Interviewer: The target is a cupin domain-containing protein from Oceanospirillaceae: MTRIDLIKMEGARVARISLAPGEISPNHYHTEVVENVVCLAGKLEIRFDDSSKTEVLVPGNIYEIKPEEPHFLINLCDSTSEYLLVQKGAYDFVPAQ

The starting nanobody, numbered sequentially, is: QVQLVESGGGLVQAGGSLRLSCAASGFTVRDYEMYWYRQAPGKEREWVAAIAANIDFGEYADSVKGRFTISRDNAKNTVYLQMNSLKPEDTAVYYCYVWVNRDYWGQGTQVTVSA

Predicted starting complex, target first:
Amino acid sequence: MTRIDLIKMEGARVARISLAPGEISPNHYHTEVVENVVCLAGKLEIRFDDSSKTEVLVPGNIYEIKPEEPHFLINLCDSTSEYLLVQKGAYDFVPAQ
Amino acid sequence: QVQLVESGGGLVQAGGSLRLSCAASGFTVRDYEMYWYRQAPGKEREWVAAIAANIDFGEYADSVKGRFTISRDNAKNTVYLQMNSLKPEDTAVYYCYVWVNRDYWGQGTQVTVSA
């Protein structure tokens, strides 16, 4: 997983993230951050710990993840997938298992 | 073989300063967001600070803002936590953390702040 931070300021973060085939993002949540995941290339799946709920994103799709929702992303492609991560709120990072 | 090794903990009086180090191997610290966590006796592990990938931008828990500074030295592949104006409430084991392809945690370093 590679990460390029585009904007970082108090209360706001924007990053471009690339996942190689078979890569996943960390399973985690935030206590106050609202995240928007914008698919830029490839195909992504968002999985949530608490519900068998999943969301599949193709380029141009946007999904909002609320605070206190443990989740991770999976690249569903045989090539690199990319997404924009847009975060608003007081930052923390809580790893989940 | 990602490894994280914390050092620099110790006993310090309230109001004092301490610098923790996290020496990393198996990846380049500049390319990853790096984190510090702490765990006080009888409490859950809590986030303390993060440093952005590729830029020198730190974020901090409210309890440490203005007192702690996270930084990195790319030549040494090491992340630091500068802790100033230490309080007894800062007493904890401090852990370095990174996600490369999975979670990696250091073994931790003890910080004890006496009144």
């Amino acid at each position: 997983m590679t990460r390029i931070d585009l904007i970082k300021m108090e209360g706001a973060r924007v990053a471009r993230i690339s996942l190689a085939p078979g890569e996943i993002s960390p399973n985690h949540y935030h206590t106050e951050v609202v995240e928007n995941v914008v698919c830029l290339a490839g195909k992504l799946e968002i999985r949530f710990d608490d519900s068998s709920k999943t969301e599949v994103l193709v380029p141009g799709n946007i999904y909002e993840i609320k605070p206190e929702e443990p989740h991770f992303l999976i690249n569903l492609c045989d090539s690199t997938s990319e997404y924009l991560l847009v975060q608003k709120g007081a930052y923390d990072f809580v790893p989940a298992q | 073989q990602v490894q994280l090794v914390e050092s620099g903990g110790g006993l310090v009086q309230a109001g004092g300063s301490l610098r923790l180090s996290c020496a990393a191997s198996g990846f380049t610290v500049r390319d990853y967001e790096m984190y510090w966590y702490r765990q006080a006796p009888g409490k859950e592990r809590e986030w303390v600070a993060a440093i952005a990938a590729n830029i020198d931008f730190g974020e901090y828990a409210d309890s440490v803002k203005g007192r702690f500074t996270i930084s990195r030295d790319n030549a040494k592949n090491t992340v630091y936590l500068q802790m100033n104006s230490l309080k007894p409430e800062d007493t904890a084991v401090y852990y370095c953390y990174v996600w490369v392809n999975r979670d990696y945690w250091g073994q931790g370093t003890q910080v004890t702040v006496s009144a």

Designer: All structures and binding changes here are computed predictions, not measurements.

Interviewer: The binder's A53, in CDR2, hydrogen-bonds through its backbone to target D5. Is the A53P candidate predicted to bind less well than the start?

Designer: No, about as well. Proline, which has no backbone NH, only grazes D5, and binder I55 and F57 lose contacts with target K8 and M9. These losses don't explain the tie. The start remains the working design.

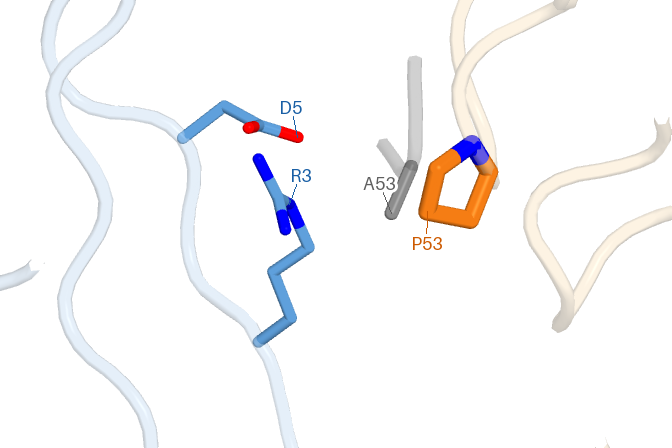
A53P near target R3 and D5, with the old side chain gray, the new one orange and target residues blue. Each close-up shows one of several predicted models, with close polar atoms joined by dashes; only those that persist from model to model count as bonds in the text.

Interviewer: In CDR1, Y35 rests against target F93. Would Y35V make a better binder?

Designer: No, a poorer one is predicted, with no reliable pose. Valine is probably too short to reach F93 as the ring does.

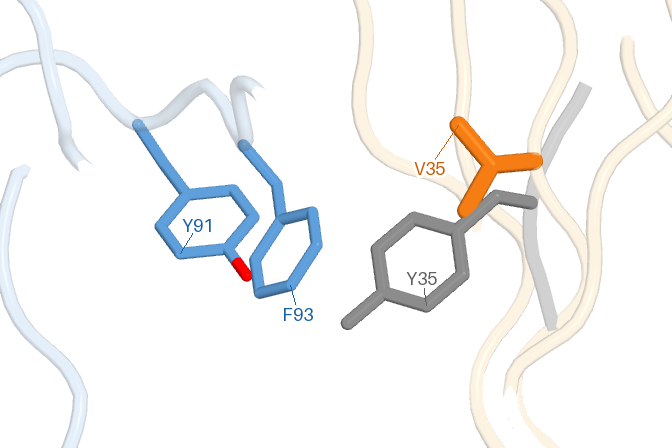
Y35V beside target Y91 and F93.

Interviewer: In CDR3, Y97 lies against target F93 and P95. Predict the consequence of Y97V.

Designer: Probably far weaker engagement. The model cannot place the binder confidently. A broad ring suits those two hydrophobic rings, and valine likely leaves a gap.

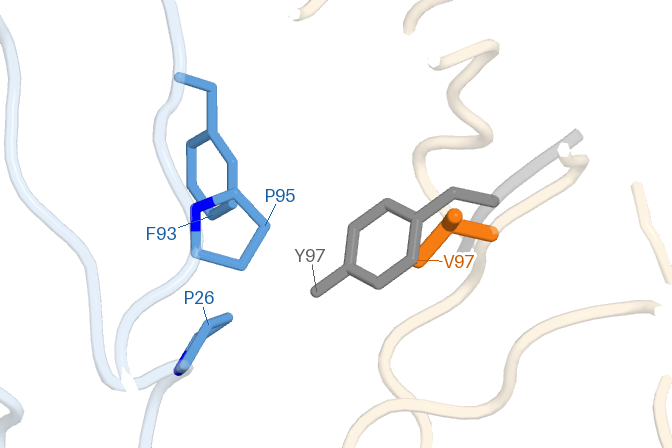
Y97V with target P26, F93 and P95.

Interviewer: Consider A53T, at the alanine whose backbone bonds to target D5. Does it raise, lower or preserve binding?

Designer: It raises predicted binding and enters the working design. Threonine keeps the backbone bond and adds a side-chain hydrogen bond to D5. Binder N54 also gains a bond to D5's backbone, though I55 loses target K8. The hydroxyl probably helps fasten CDR2 to this strand.

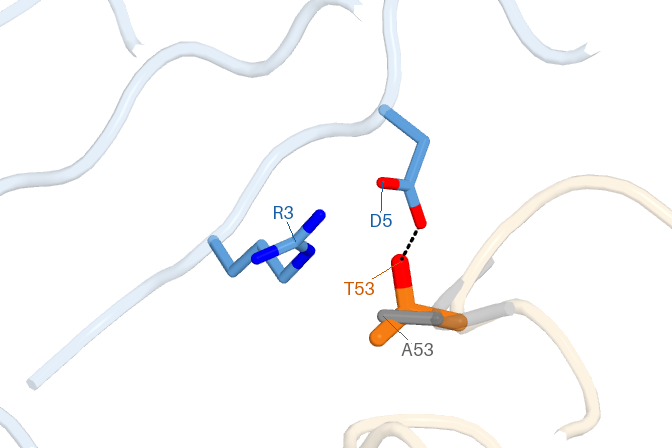
A53T near target R3 and D5.

Interviewer: Claim: Y97N, replacing the ring on target F93 and P95, improves on the working design. Agree or disagree?

Designer: Disagree; predicted binding is far worse. Asparagine makes no lasting contact, binder Y37 loses target F93, and binder W105 loses P95, although V100 gains a backbone bond to target M1. As with valine, removing the ring seems to undermine the whole patch.

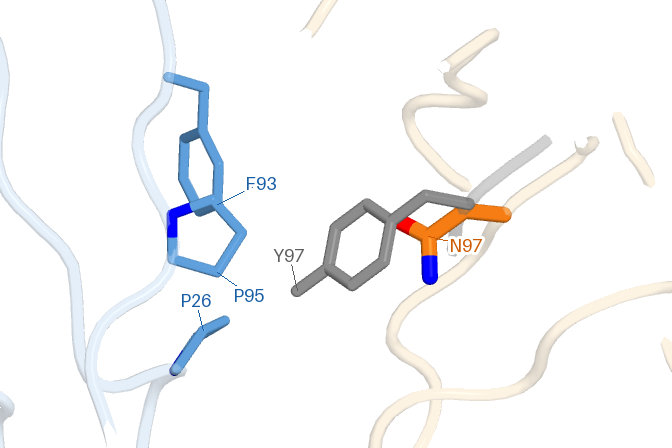
Y97N with target P26, F93 and P95.

Interviewer: E33, in CDR1, forms salt bridges with target K8 and R13. Does E33Q bind less well?

Designer: No, it is predicted to bind better, so it stays. Glutamine hydrogen-bonds to target K8 and Y91. In the starting design the glutamate sits near target D5, also negative, so relieving that repulsion may outweigh the lost salt bridges.

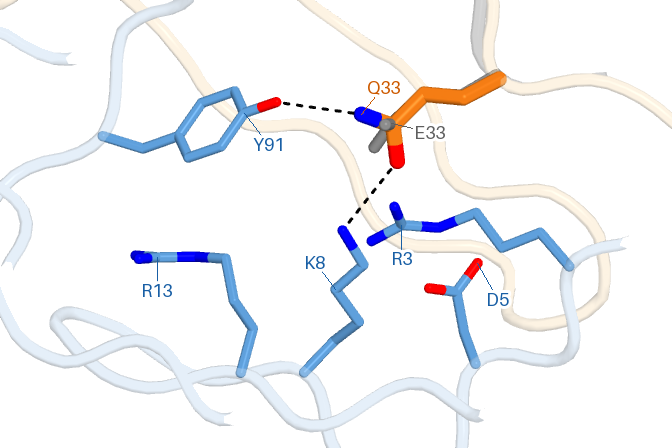
E33Q among target R3, D5, K8, R13 and Y91.

Interviewer: Next come Y32V, Y35F, A52S and N54S together. Y32 grazes target M1, Y35 meets F93, A52 meets K8, and N54 lies against D5, bonding to its backbone. Is this a better binder?

Designer: Yes, in the prediction, and it becomes the working design. V32 has no stable contact, F35 keeps F93, S52 rests on D5, and S54 keeps the backbone bond. Binder T53 gains its own bond to D5's backbone and E59 settles against K8, while Q33, F57 and K65 lose contacts with target K8, M9 and E10 respectively. CDR2 may fit the strand more snugly, but no single substitution can be credited.

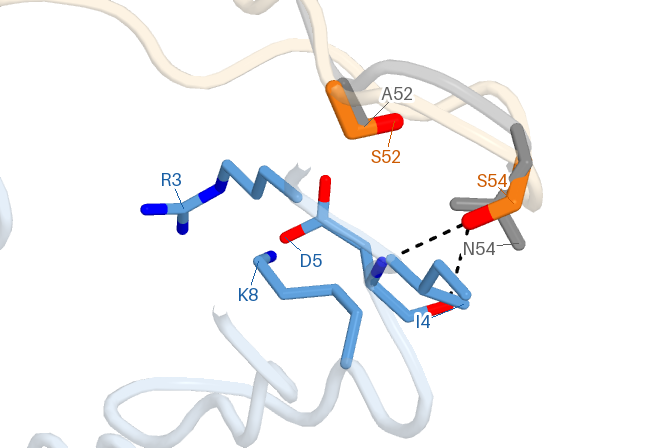
N54S and A52S along target R3, I4, D5 and K8.

Interviewer: Predict the consequence of D31E, A50Y, F57W and E59Q. D31 has no stable contact, A50 skims target Y91, and F57 covers D5 and K8. E59 touches K8 and Y91 and forms salt bridges with K8 and R13.

Designer: Probably far weaker engagement, with no dependable pose. Bulkier rings may crowd the interface while E59Q removes charge pairing, but these effects cannot be separated.

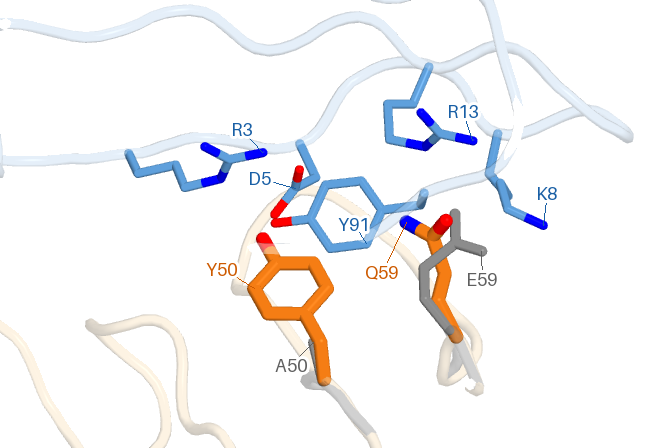
E59Q and A50Y overlaid on the earlier pose, near target K8, R13 and Y91.

Interviewer: Consider F57Q alone, at the CDR2 ring against target D5 and K8. Does it raise, lower or preserve binding?

Designer: It lowers predicted binding sharply, leaving the pose uncertain. A polar group might seem apt beside charged residues, but phenylalanine probably supplies a flat surface for their carbon stretches, such as lysine's long stem.

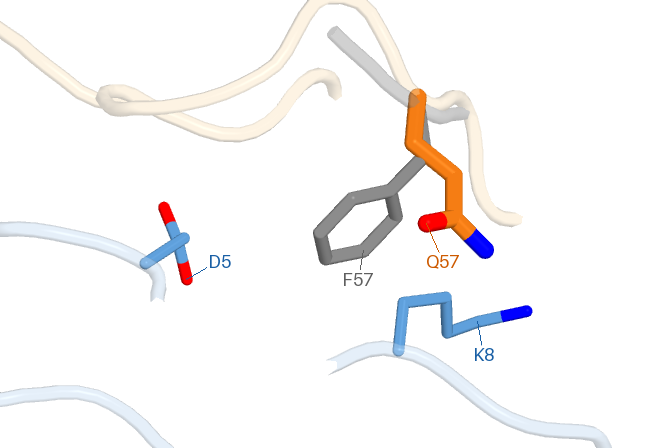
F57Q overlaid on the earlier pose, beside target D5 and K8.

Interviewer: S52 nestles against target D5. Claim: S52R makes a better binder. Agree or disagree?

Designer: Disagree; the prediction is far worse, and no convincing pose emerges. Arginine could pair with aspartate, but it is probably too large here, and it would bring positive charge near target R3 and R13.

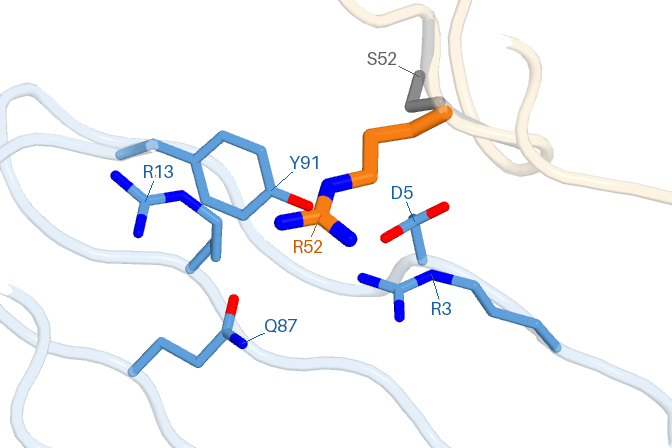
S52R overlaid on the earlier pose, near target R3, D5 and R13.

Interviewer: F35 contacts target F93. Does restoring tyrosine with F35Y make it bind less well?

Designer: Yes, far less well in the model. Tyrosine still meets F93, and binder Q33 gains a hydrogen bond to target R3, but T53 loses its bond to D5's backbone and I55 loses D5. The hydroxyl may displace CDR2. Earlier designs accommodate tyrosine, so its cost may depend on its neighbors.

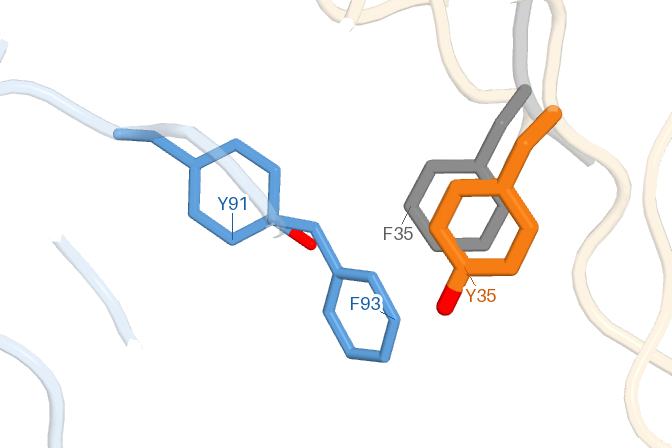
F35Y beside target Y91 and F93.

Interviewer: Now take T53I, F57Q, Y97F and N101A. T53 hydrogen-bonds to target R3 and D5, F57 covers D5 and K8, Y97 meets F93 and P95, and N101 brushes M1 and E23. Is this version better?

Designer: No, it is predicted to be much poorer, without a credible pose. Isoleucine lacks threonine's hydroxyl, but F57Q is already damaging alone, so this says little about the other three.

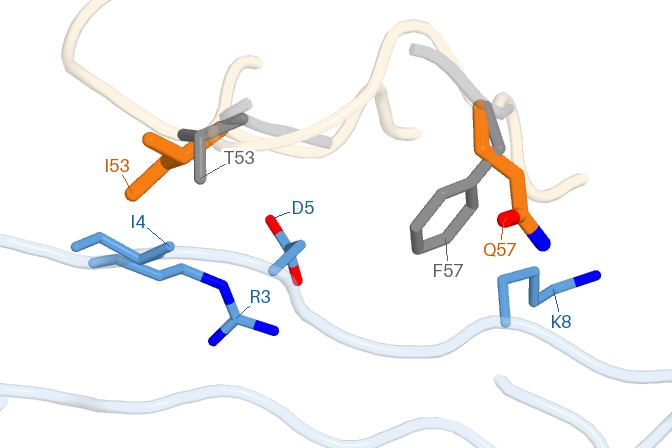
T53I and F57Q overlaid on the earlier pose, along target R3, D5 and K8.

Interviewer: Predict the consequence of F57Y, adding a hydroxyl to the ring on target D5 and K8.

Designer: Probably far weaker engagement, with no settled pose. A ring alone is apparently not enough. The hydroxyl may lack room or a bonding partner.

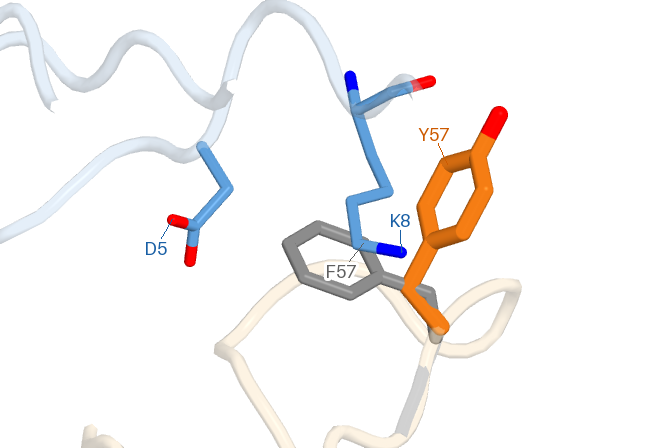
F57Y overlaid on the earlier pose, beside target D5 and K8.

Interviewer: Consider D31I, F35L, S54R and F57M. D31 has no lasting contact, F35 meets target F93, S54 bonds to D5's backbone, and F57 covers D5 and K8. Does binding rise, fall or hold?

Designer: Predicted binding falls steeply, and the binder cannot be placed reliably. Losing two rings could matter, as could crowding the strand with arginine; the blame cannot be assigned.

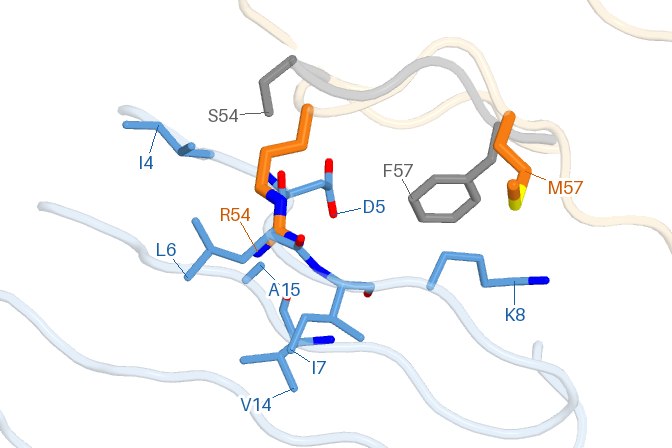
S54R and F57M overlaid on the earlier pose, along target D5, L6, I7 and K8.

Interviewer: W99, in CDR3, lies across target I24, S25 and P26 and hydrogen-bonds to I24's backbone. Claim: W99I binds better. Agree or disagree?

Designer: Disagree; it is expected to bind far worse, and its pose is doubtful. Isoleucine is hydrophobic too, but lacks the broad face and ring NH that probably hold this loop.

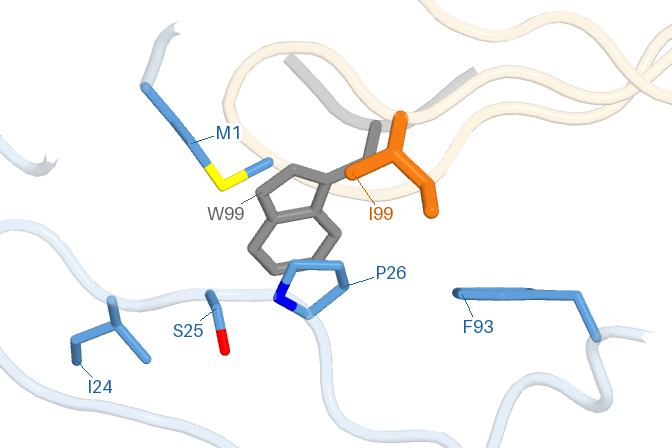
W99I near target I24, S25 and P26.

Interviewer: Take Q33D, F35Y, S52K and E59L. Q33 touches target R3 and bonds to Y91, F35 meets F93, and S52 meets D5. E59 touches Y91 and pairs with K8 and R13. Does this candidate bind less well?

Designer: Yes, far less well by prediction, with no trustworthy pose. F35Y is costly even alone. Negative charge at 33, bulk at 52 and the loss of E59's salt bridges could each add to that.

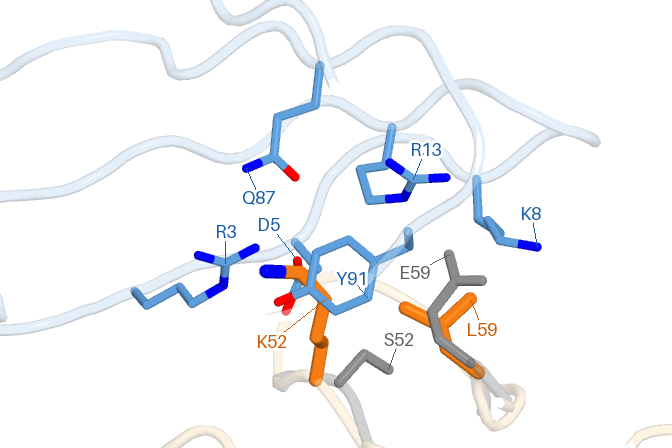
E59L and S52K overlaid on the earlier pose, near target D5, K8, R13 and Y91.

Interviewer: Is Q33E a better binder, with glutamate restored where glutamine touches target R3 and bonds to Y91?

Designer: No, it is predicted to be poorer, despite salt bridges with target R3, K8 and R13. Binder F57 and K65 regain target M9 and E10, but S52 shifts from D5 to K8, T53 loses its bond to D5's backbone, and E59 no longer lies against K8. As E33Q suggests, negative charge here probably disturbs the fit around D5.

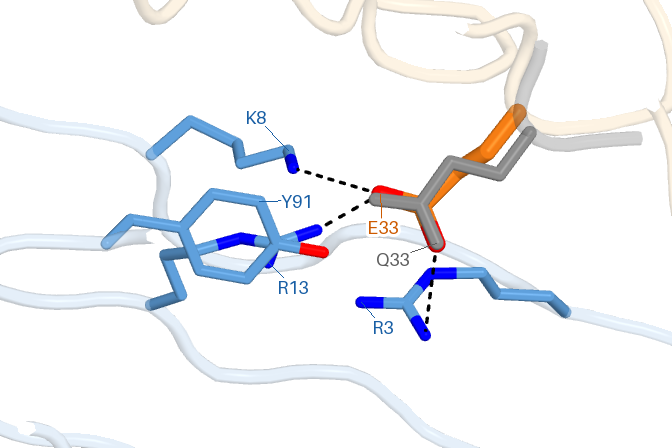
Q33E among target R3, K8, R13 and Y91.

Interviewer: Predict the consequence of F57L, replacing the ring against target D5 and K8.

Designer: Probably far weaker engagement, with the pose unresolved. Since glutamine and tyrosine also fare badly, the site seems to need phenylalanine's particular shape as well as its hydrophobicity.

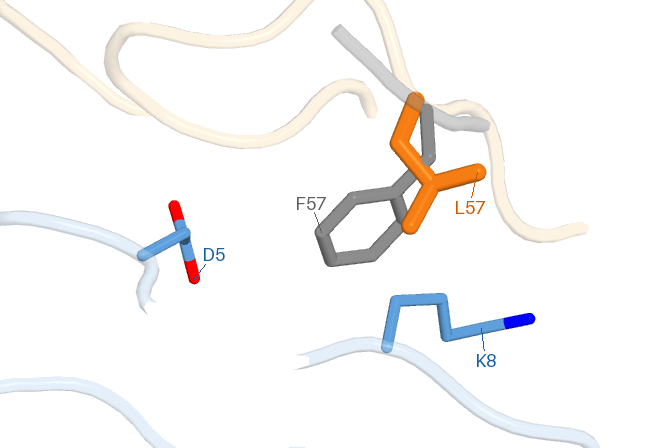
F57L overlaid on the earlier pose, beside target D5 and K8.

Interviewer: Which design comes out best overall?

Designer: The one carrying Y32V, E33Q, Y35F, A52S, A53T and N54S. It is predicted to bind far better than the start, with a confidently modelled interface.

Its sequence is: QVQLVESGGGLVQAGGSLRLSCAASGFTVRDVQMFWYRQAPGKEREWVAAISTSIDFGEYADSVKGRFTISRDNAKNTVYLQMNSLKPEDTAVYYCYVWVNRDYWGQGTQVTVSA

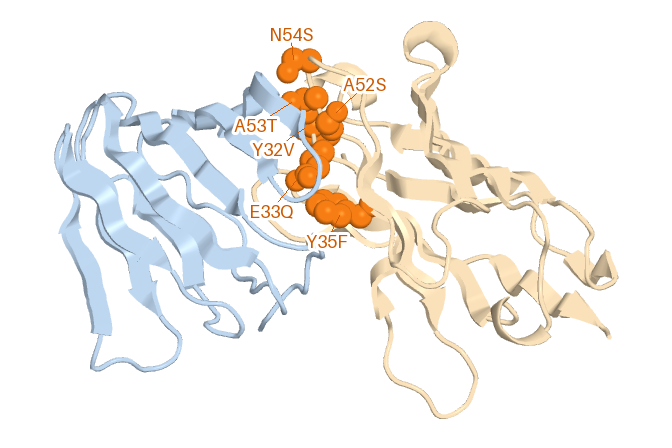
The final complex, with the target pale blue, the binder pale orange and side chains that differ from the start as orange spheres.

Interviewer: What does this target want from a binder?

Designer: Along the target's R3 to K8 stretch, the predictions favor small hydroxyl-bearing residues in CDR2: threonine at 53, with serines at 52 and 54, though the serines are supported only as part of a group. Beside them belong I55, phenylalanine at 57 and neutral glutamine at 33. E59 supplies salt bridges to target K8 and R13, but is never varied alone.

Around target F93 and P95, they favor aromatic rings, with phenylalanine at 35 and tyrosine at 97. The unvaried framework residues Y37, W47 and W105 also line the Y91 to P95 loop, while W99 covers target I24 to P26.

They argue against shrinking the rings at 35, 57, 97 or 99, adding a hydroxyl at 35 or 57, placing a long positive side chain at 52, and restoring negative charge at 33, even when it adds salt bridges.